# Reshaping a nanobody against a Rhodococcus hoagii protein

The starting design is a nanobody that sits against the C-terminal helical region of a DUF2197 domain-containing protein from Rhodococcus hoagii. Its framework and CDR loops share that surface, and the loops also reach the target's N-terminus.

Target sequence: MRKFLPYFSTRRGAARVYHNFLDCPAGMRIARADREPGVGPDGLAYPQCEQCAAWDDKIAQSRSALHRWLESE

Starting nanobody: EVQLVESGGGLVQPGGSLRLSCAASRFSLSTSLMYWVRQAPGKGLEWVSEIHPFTGTTKYPDSVKGRFTISRDNAKNTLYLQMNSLRPEDTAVYYCAAGVLEPDASGDATLKFYRGQGTLVTVSS

Computed backbone of the complex, before any changes:
């Protein structure tokens, strides 16, 4: 998983979410011509993509996961 | 496959300094959780520092805070641990470790951990 700067789709009808992982499946389906940096259009902040949020949560809990792994080593 | 190779260990006197290196292959340091962990003789593995992907936020336990500094060079795909004011209790095998989010078959991510073979640091008069 490749954490990166936020981006969103400018395509009409696209889901109103931002992504912050380059390899998010939904984010990868955004054509490069439709991809804009940021968390949403000017004056609006989209919610985070659910998949990207789940990946960020795993990173945020990573020290607990590390300690469990170290004990199993 | 993910590969981590530590170097720079050796014998140093109390109060001395040492810099450890960890060369990473087949993944990018900048997008992964990176750690230094150590194992003192007869003890379990202990976390001693971490650096977070993208933001580069660093964290340390109280036992090394102010003395150890984790850093990375993304161009060389190399992790460092600068150890200053070394004490005899810092004697340990030091391991570089990576936490890599890998996709499973369902599209969810699993945090998988990897470590190298370690480098020995001995702090003694």
């Amino acid at each position: 998983m490749r954490k990166f700067l936020p981006y969103f789709s400018t395509r009409r009808g696209a889901a109103r979410v931002y992504h912050n992982f380059l390899d998010c499946p939904a984010g990868m389906r955004i054509a490069r011509a439709d991809r804009e940096p940021g968390v949403g259009p000017d004056g609006l902040a989209y919610p985070q993509c659910e998949q990207c949020a789940a990946w960020d949560d795993k990173i945020a809990q990573s020290r607990s996961a590390l300690h469990r792994w170290l004990e199993s080593e | 496959e993910v590969q981590l190779v530590e170097s720079g260990g050796g014998l140093v006197q109390p109060g001395g300094s040492l810099r450890l290196s960890c060369a990473a292959s087949r993944f990018s340091l900048s997008t992964s959780l990176m750690y230094w962990v150590r194992q003192a003789p007869g003890k379990g593995l202990e976390w001693v520092s971490e650096i977070h992907p993208f933001t580069g936020t660093t964290k340390y336990p109280d036992s090394v805070k102010g003395r150890f500094t984790i850093s990375r060079d993304n161009a060389k795909n190399t992790l460092y641990l600068q150890m200053n004011s070394l004490r005899p209790e810092d004697t340990a095998v030091y391991y570089c470790a990576a936490g890599v989010l890998e996709p499973d078959a369902s599209g969810d991510a699993t945090l998988k951990f990897y470590r190298g073979q370690g480098t020995l640091v001995t702090v003694s008069s």

Residues are numbered sequentially along each chain, not by an antibody scheme. All structures and binding changes here are computational predictions, not observations. Each step modifies the parent sequence, meaning the best design so far.

1. What happens on changing threonine 31 to tryptophan and glutamate 50 to asparagine? In CDR1, Thr31 rests against target Arg2, while Glu50 in CDR2 forms a salt bridge with target Arg63. The pair is predicted to be deleterious. No reliable pose emerges, so added bulk and the lost charge are only possible causes.

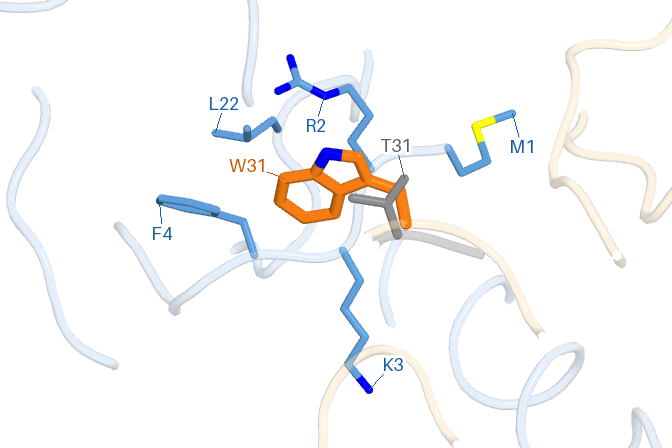
Threonine 31 to tryptophan, overlaid on the parent's pose near target Arg2 and Lys3, with the old side chain gray, the new one orange and target residues blue. In every panel, a dashed line is a polar contact in that particular model; the description keeps to bonds found in a majority of the models.

2. What about threonine 31 to serine, at that same contact with target Arg2? The prediction is neutral, and the parent sequence stays. Serine still meets Arg2, suggesting that threonine's methyl group adds little.

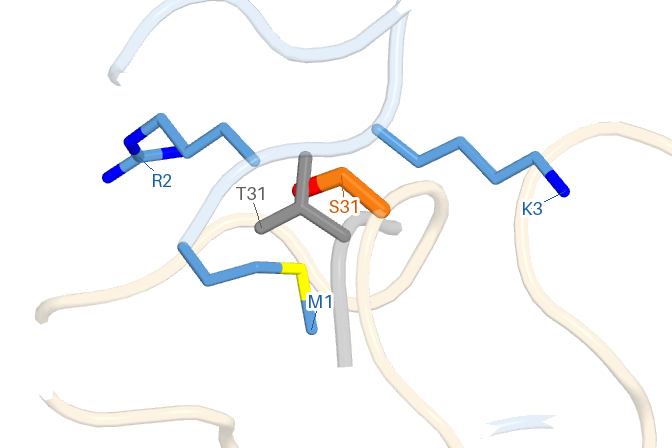
Threonine 31 to serine, beside target Met1, Arg2 and Lys3.

3. How do tyrosine 35 to phenylalanine and phenylalanine 54 to isoleucine fare? Tyr35 in CDR1 hydrogen-bonds to target Ser62 and lies against Leu66; Phe54 in CDR2 touches target Lys3 and Leu5. Together they are predicted to be deleterious. The variant cannot be placed with confidence, and although phenylalanine lacks the hydrogen-bonding hydroxyl, either replacement could be responsible.

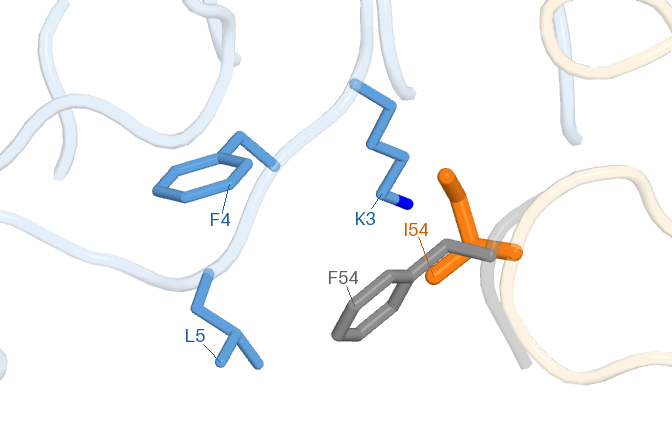
Phenylalanine 54 to isoleucine, with target Lys3, Phe4 and Leu5.

4. What if tyrosine 35 to phenylalanine comes with proline 53 to glutamate? Pro53 in CDR2 only grazes target Ile59. This too is predicted to be deleterious. The pose is uncertain, and suspicion falls again on Tyr35's hydroxyl, though its removal is never tested alone.

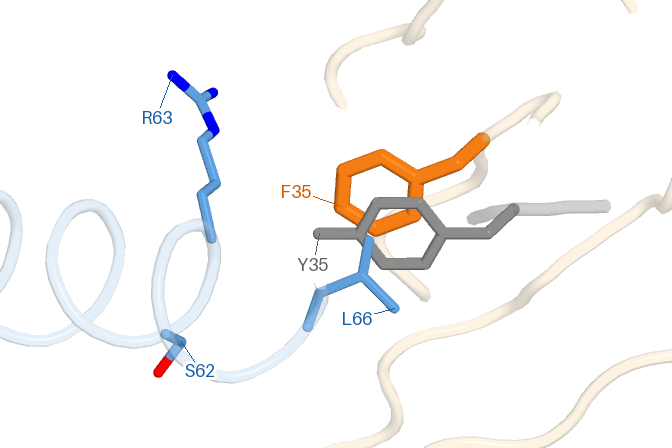
Tyrosine 35 to phenylalanine, with target Ser62, Arg63 and Leu66.

5. What does leucine 101 to threonine do? This CDR3 leucine nestles against target Met1, Trp55 and Lys58. A deleterious effect is predicted. There is no dependable pose, but a shorter, more polar side chain plausibly covers this largely nonpolar patch less well.

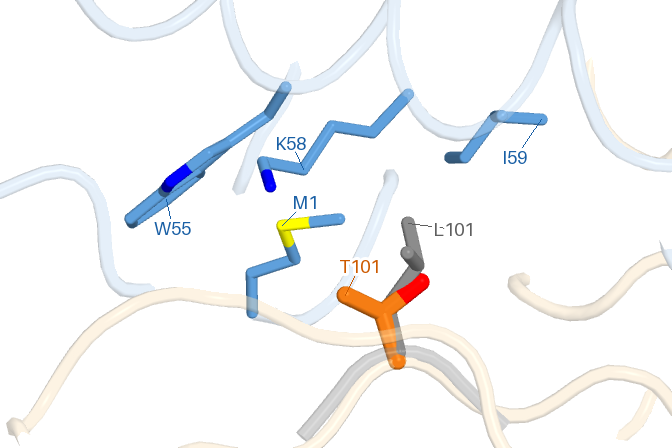
Leucine 101 to threonine, among target Met1, Trp55, Lys58 and Ile59.

6. What follows from tyrosine 35 to glutamine and glutamate 50 to glutamine? The original residues bond with target Ser62 and Arg63, respectively. The combination is predicted to be strongly deleterious. Its placement is unreliable, but losing both an aromatic ring and a negative charge may cost more than two amides can repay.

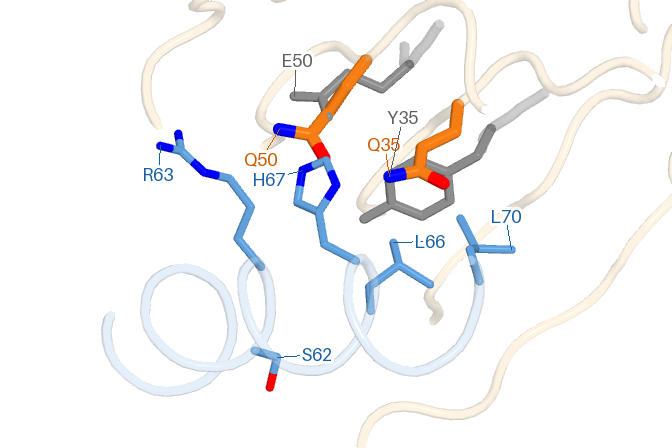
Tyrosine 35 and glutamate 50 each to glutamine, near target Ser62, Arg63 and Leu66.

7. How does CDR3 take leucine 111 to glycine and tyrosine 114 to phenylalanine? Leu111 leans on target Ser62, and Tyr114 brushes target Trp69. The predicted effect is neutral, so neither is kept. The pose shifts: binder Val37, Leu45 and Tyr95 gain contact with target Trp69, while binder Leu33 and Trp47 lose helix contacts, perhaps an even trade.

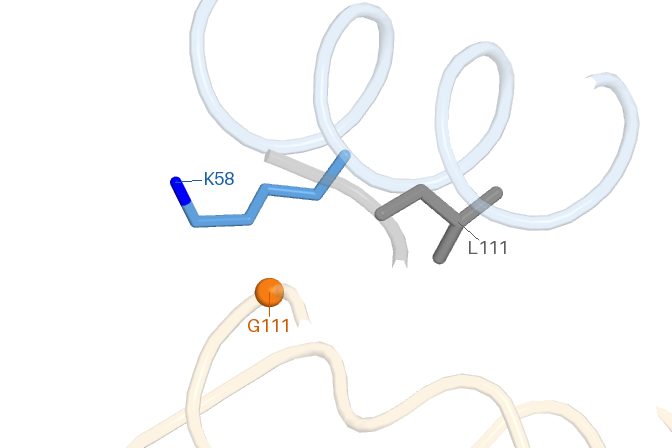
Leucine 111 to glycine near target Lys58, with the old binder overlaid on the new pose.

8. Does leucine 33 to isoleucine matter? Leu33 in CDR1 sits against target Ser62. The replacement is predicted to be strongly beneficial and enters the parent sequence. Ile33 touches target Ile59 as well as Ser62. Elsewhere, binder Thr31 gains a backbone hydrogen bond with target Lys3, binder Pro53 meets that lysine, and binder Leu101 reaches target Phe21. Branching closer to the backbone may fit the helix better and let neighboring loops settle.

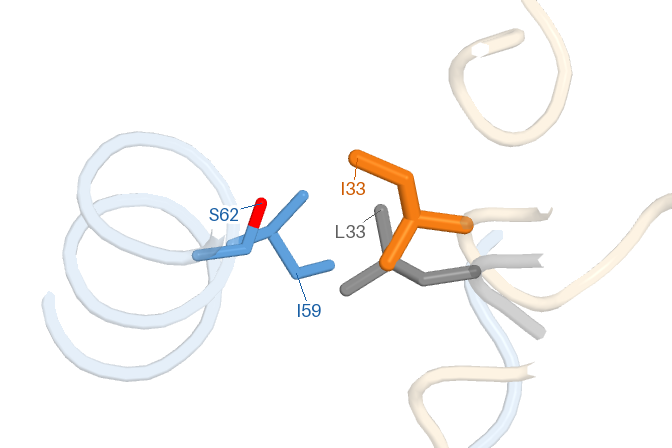
Leucine 33 to isoleucine, with target Ile59 and Ser62.

9. What comes of histidine 52 to arginine and glycine 99 to proline? His52 in CDR2 skims target Ile59, while Gly99 in CDR3 has no consistent partner. The prediction is strongly deleterious. Arg52 finds no lasting contact, Pro99 meets target Ser62 as binder Ile33 loses it, and the backbone bond to target Lys3 disappears. Proline may crowd the site, though arginine could also be responsible.

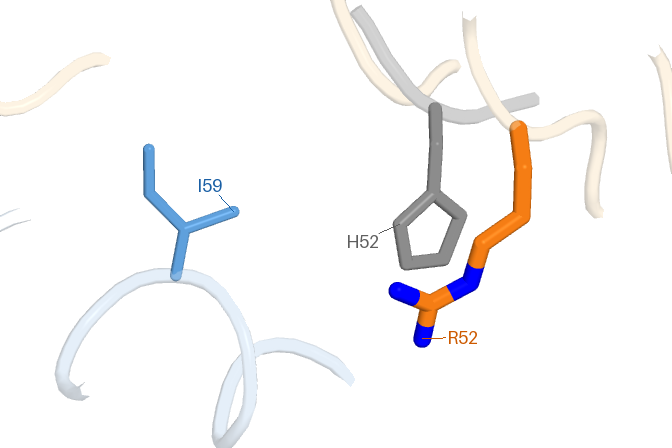
Histidine 52 to arginine, beside target Ile59.

10. How does leucine 101 to isoleucine play out? Leu101 now touches target Met1, Phe21, Trp55, Lys58 and Ile59, with a backbone hydrogen bond to Met1. The swap is predicted to be strongly deleterious. Ile101 retains only the packing against Met1 and Lys58. Like threonine, it branches near the backbone, so this patch seems to need leucine's shape as well as its hydrophobicity.

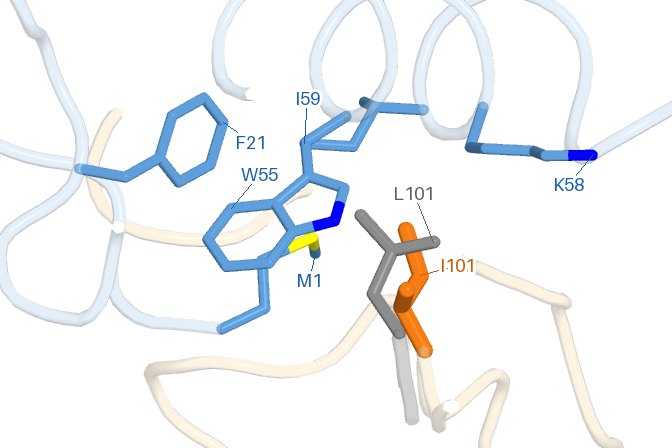
Leucine 101 to isoleucine, among target Met1, Phe21, Trp55, Lys58 and Ile59.

11. What is the effect of phenylalanine 54 to valine? In this parent sequence, the ring rests on target Leu5. The replacement is predicted to be neutral and is not adopted at this step. Valine touches target Lys3, Phe4 and Leu5, but contacts lost elsewhere with target Ile59 and Phe21 may offset that gain.

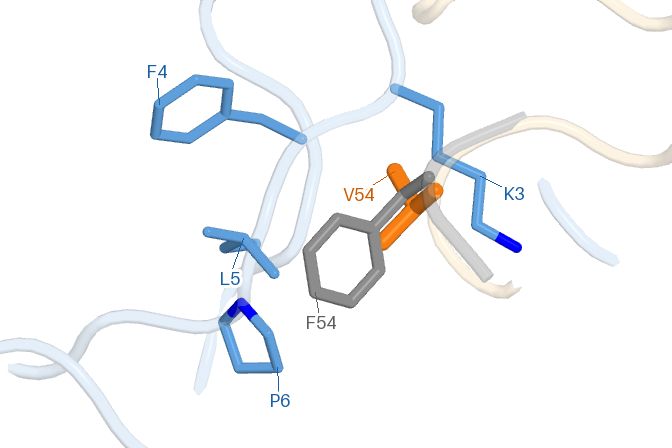
Phenylalanine 54 to valine, along target Lys3 through Pro6.

12. And phenylalanine 54 to valine with proline 103 to valine? Phe54 contacts target Leu5, and Pro103 in CDR3 contacts target Met1. Here the prediction is deleterious. Val103 additionally reaches target Trp55, but the backbone bond to target Lys3 is lost. Since Val54 alone is neutral, the cost probably comes from position 103, where proline may brace the loop.

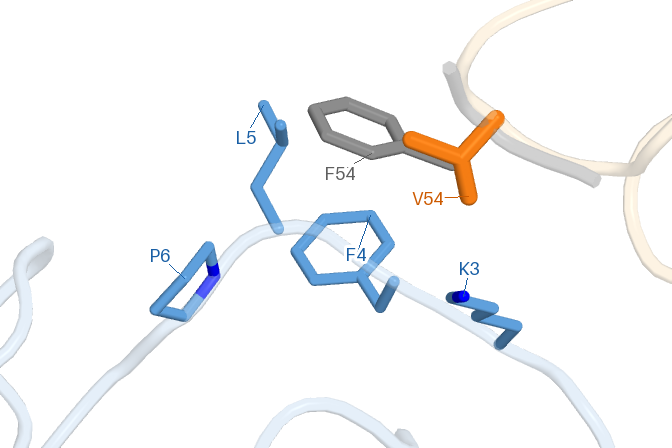
Phenylalanine 54 to valine in the paired variant, near target Lys3, Phe4 and Leu5.

13. Where does glycine 107 to leucine lead? This CDR3 glycine makes no persistent target contact. The change is predicted to be deleterious. Leucine scarcely reaches target Gln51, while contacts with target Lys3 and Phe21 are lost. The loop may depend on glycine's backbone freedom.

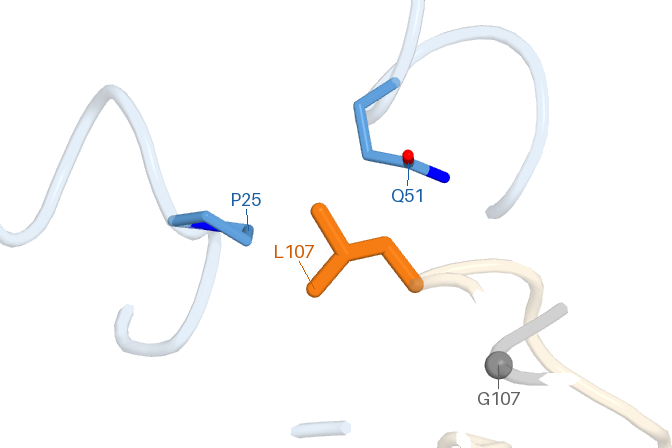
Glycine 107 to leucine, with target Pro25 and Gln51.

14. What about glutamate 102 to leucine plus phenylalanine 113 to tryptophan, both in CDR3? Glu102 grazes target Met1, and Phe113 lies across target Ala65, Leu66 and Trp69. A strongly deleterious effect is predicted. Trp113 keeps those partners and adds target Ser62, but binder Leu45 loses target Glu73 and binder Trp47 loses target Leu66. The larger ring may displace the framework, although Leu102 could contribute.

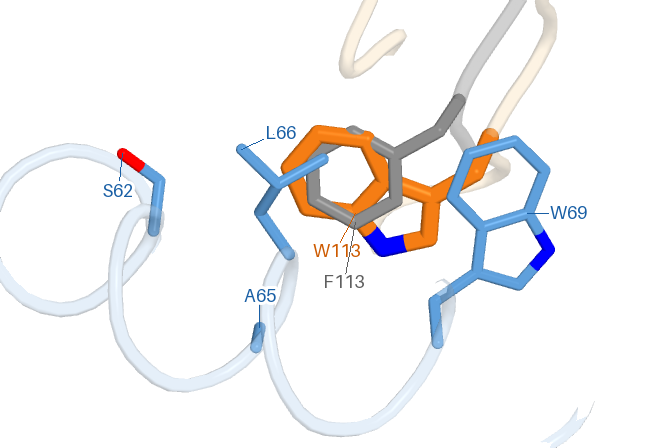
Phenylalanine 113 to tryptophan, with target Ser62, Ala65, Leu66 and Trp69.

15. How does phenylalanine 113 to leucine fare on that same helical patch? It is predicted to be strongly deleterious. Leucine touches the same target residues, yet the framework contacts lost in step 14 vanish again, as does the backbone bond to target Lys3. Phenylalanine's size and flatness may set how the nanobody sits.

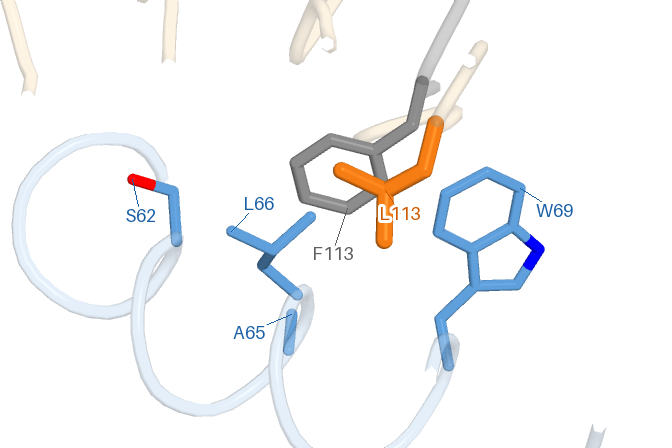
Phenylalanine 113 to leucine, with target Ser62, Ala65, Leu66 and Trp69.

16. What results from histidine 52 to glutamine with phenylalanine 54 to valine? His52 lightly touches target Ile59, and Phe54 rests on target Leu5. The pair is predicted to be beneficial, and both are kept. Val54 again spans target Lys3 to Leu5, while Gln52 only brushes Ile59. Comparison with step 11 suggests that glutamine helps, at least alongside valine, but the contacts do not explain why.

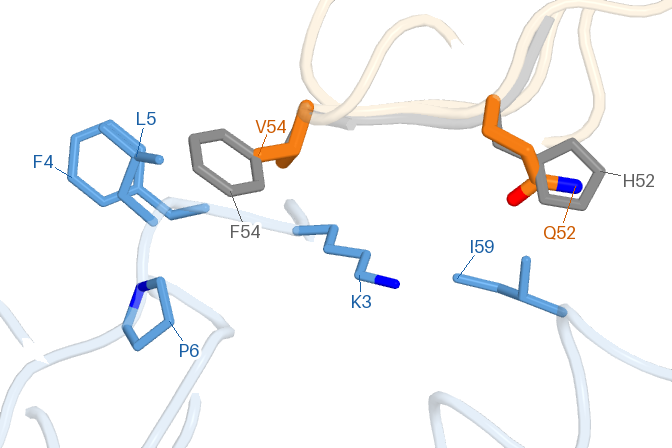
Histidine 52 to glutamine and phenylalanine 54 to valine, with target Lys3 through Pro6 and Ile59.

The best design carries leucine 33 to isoleucine, histidine 52 to glutamine and phenylalanine 54 to valine. Together they are predicted to be strongly beneficial relative to the start, and the interface is modelled with confidence.

Final nanobody: EVQLVESGGGLVQPGGSLRLSCAASRFSLSTSIMYWVRQAPGKGLEWVSEIQPVTGTTKYPDSVKGRFTISRDNAKNTLYLQMNSLRPEDTAVYYCAAGVLEPDASGDATLKFYRGQGTLVTVSS

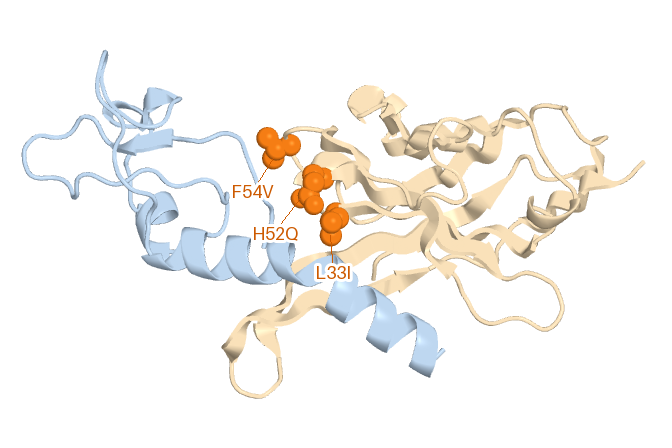
The final complex, with the target pale blue, the binder pale orange and the side chains that differ from the start as orange spheres.

The predictions favor a binder that holds the target's helical face and N-terminus together. Along the helix, they favor isoleucine at binder position 33 and phenylalanine at 113, beside the hydrophobic framework residues Val37, Leu45 and Trp47. Binder Tyr35 and Glu50 supply a hydroxyl for target Ser62 and a negative charge for target Arg63, though the evidence for both comes from paired replacements.

At the target's N-terminus, the predictions favor binder Leu101, a small side chain at 31, and Gln52 paired with Val54. The backbone bond from binder Thr31 to target Lys3 looks worth protecting, since every deleterious variant after step 8 loses it. The changes to avoid are beta-branched residues at 101, leucine at 113, and replacements at likely loop-shaping positions such as Pro103 and Gly107.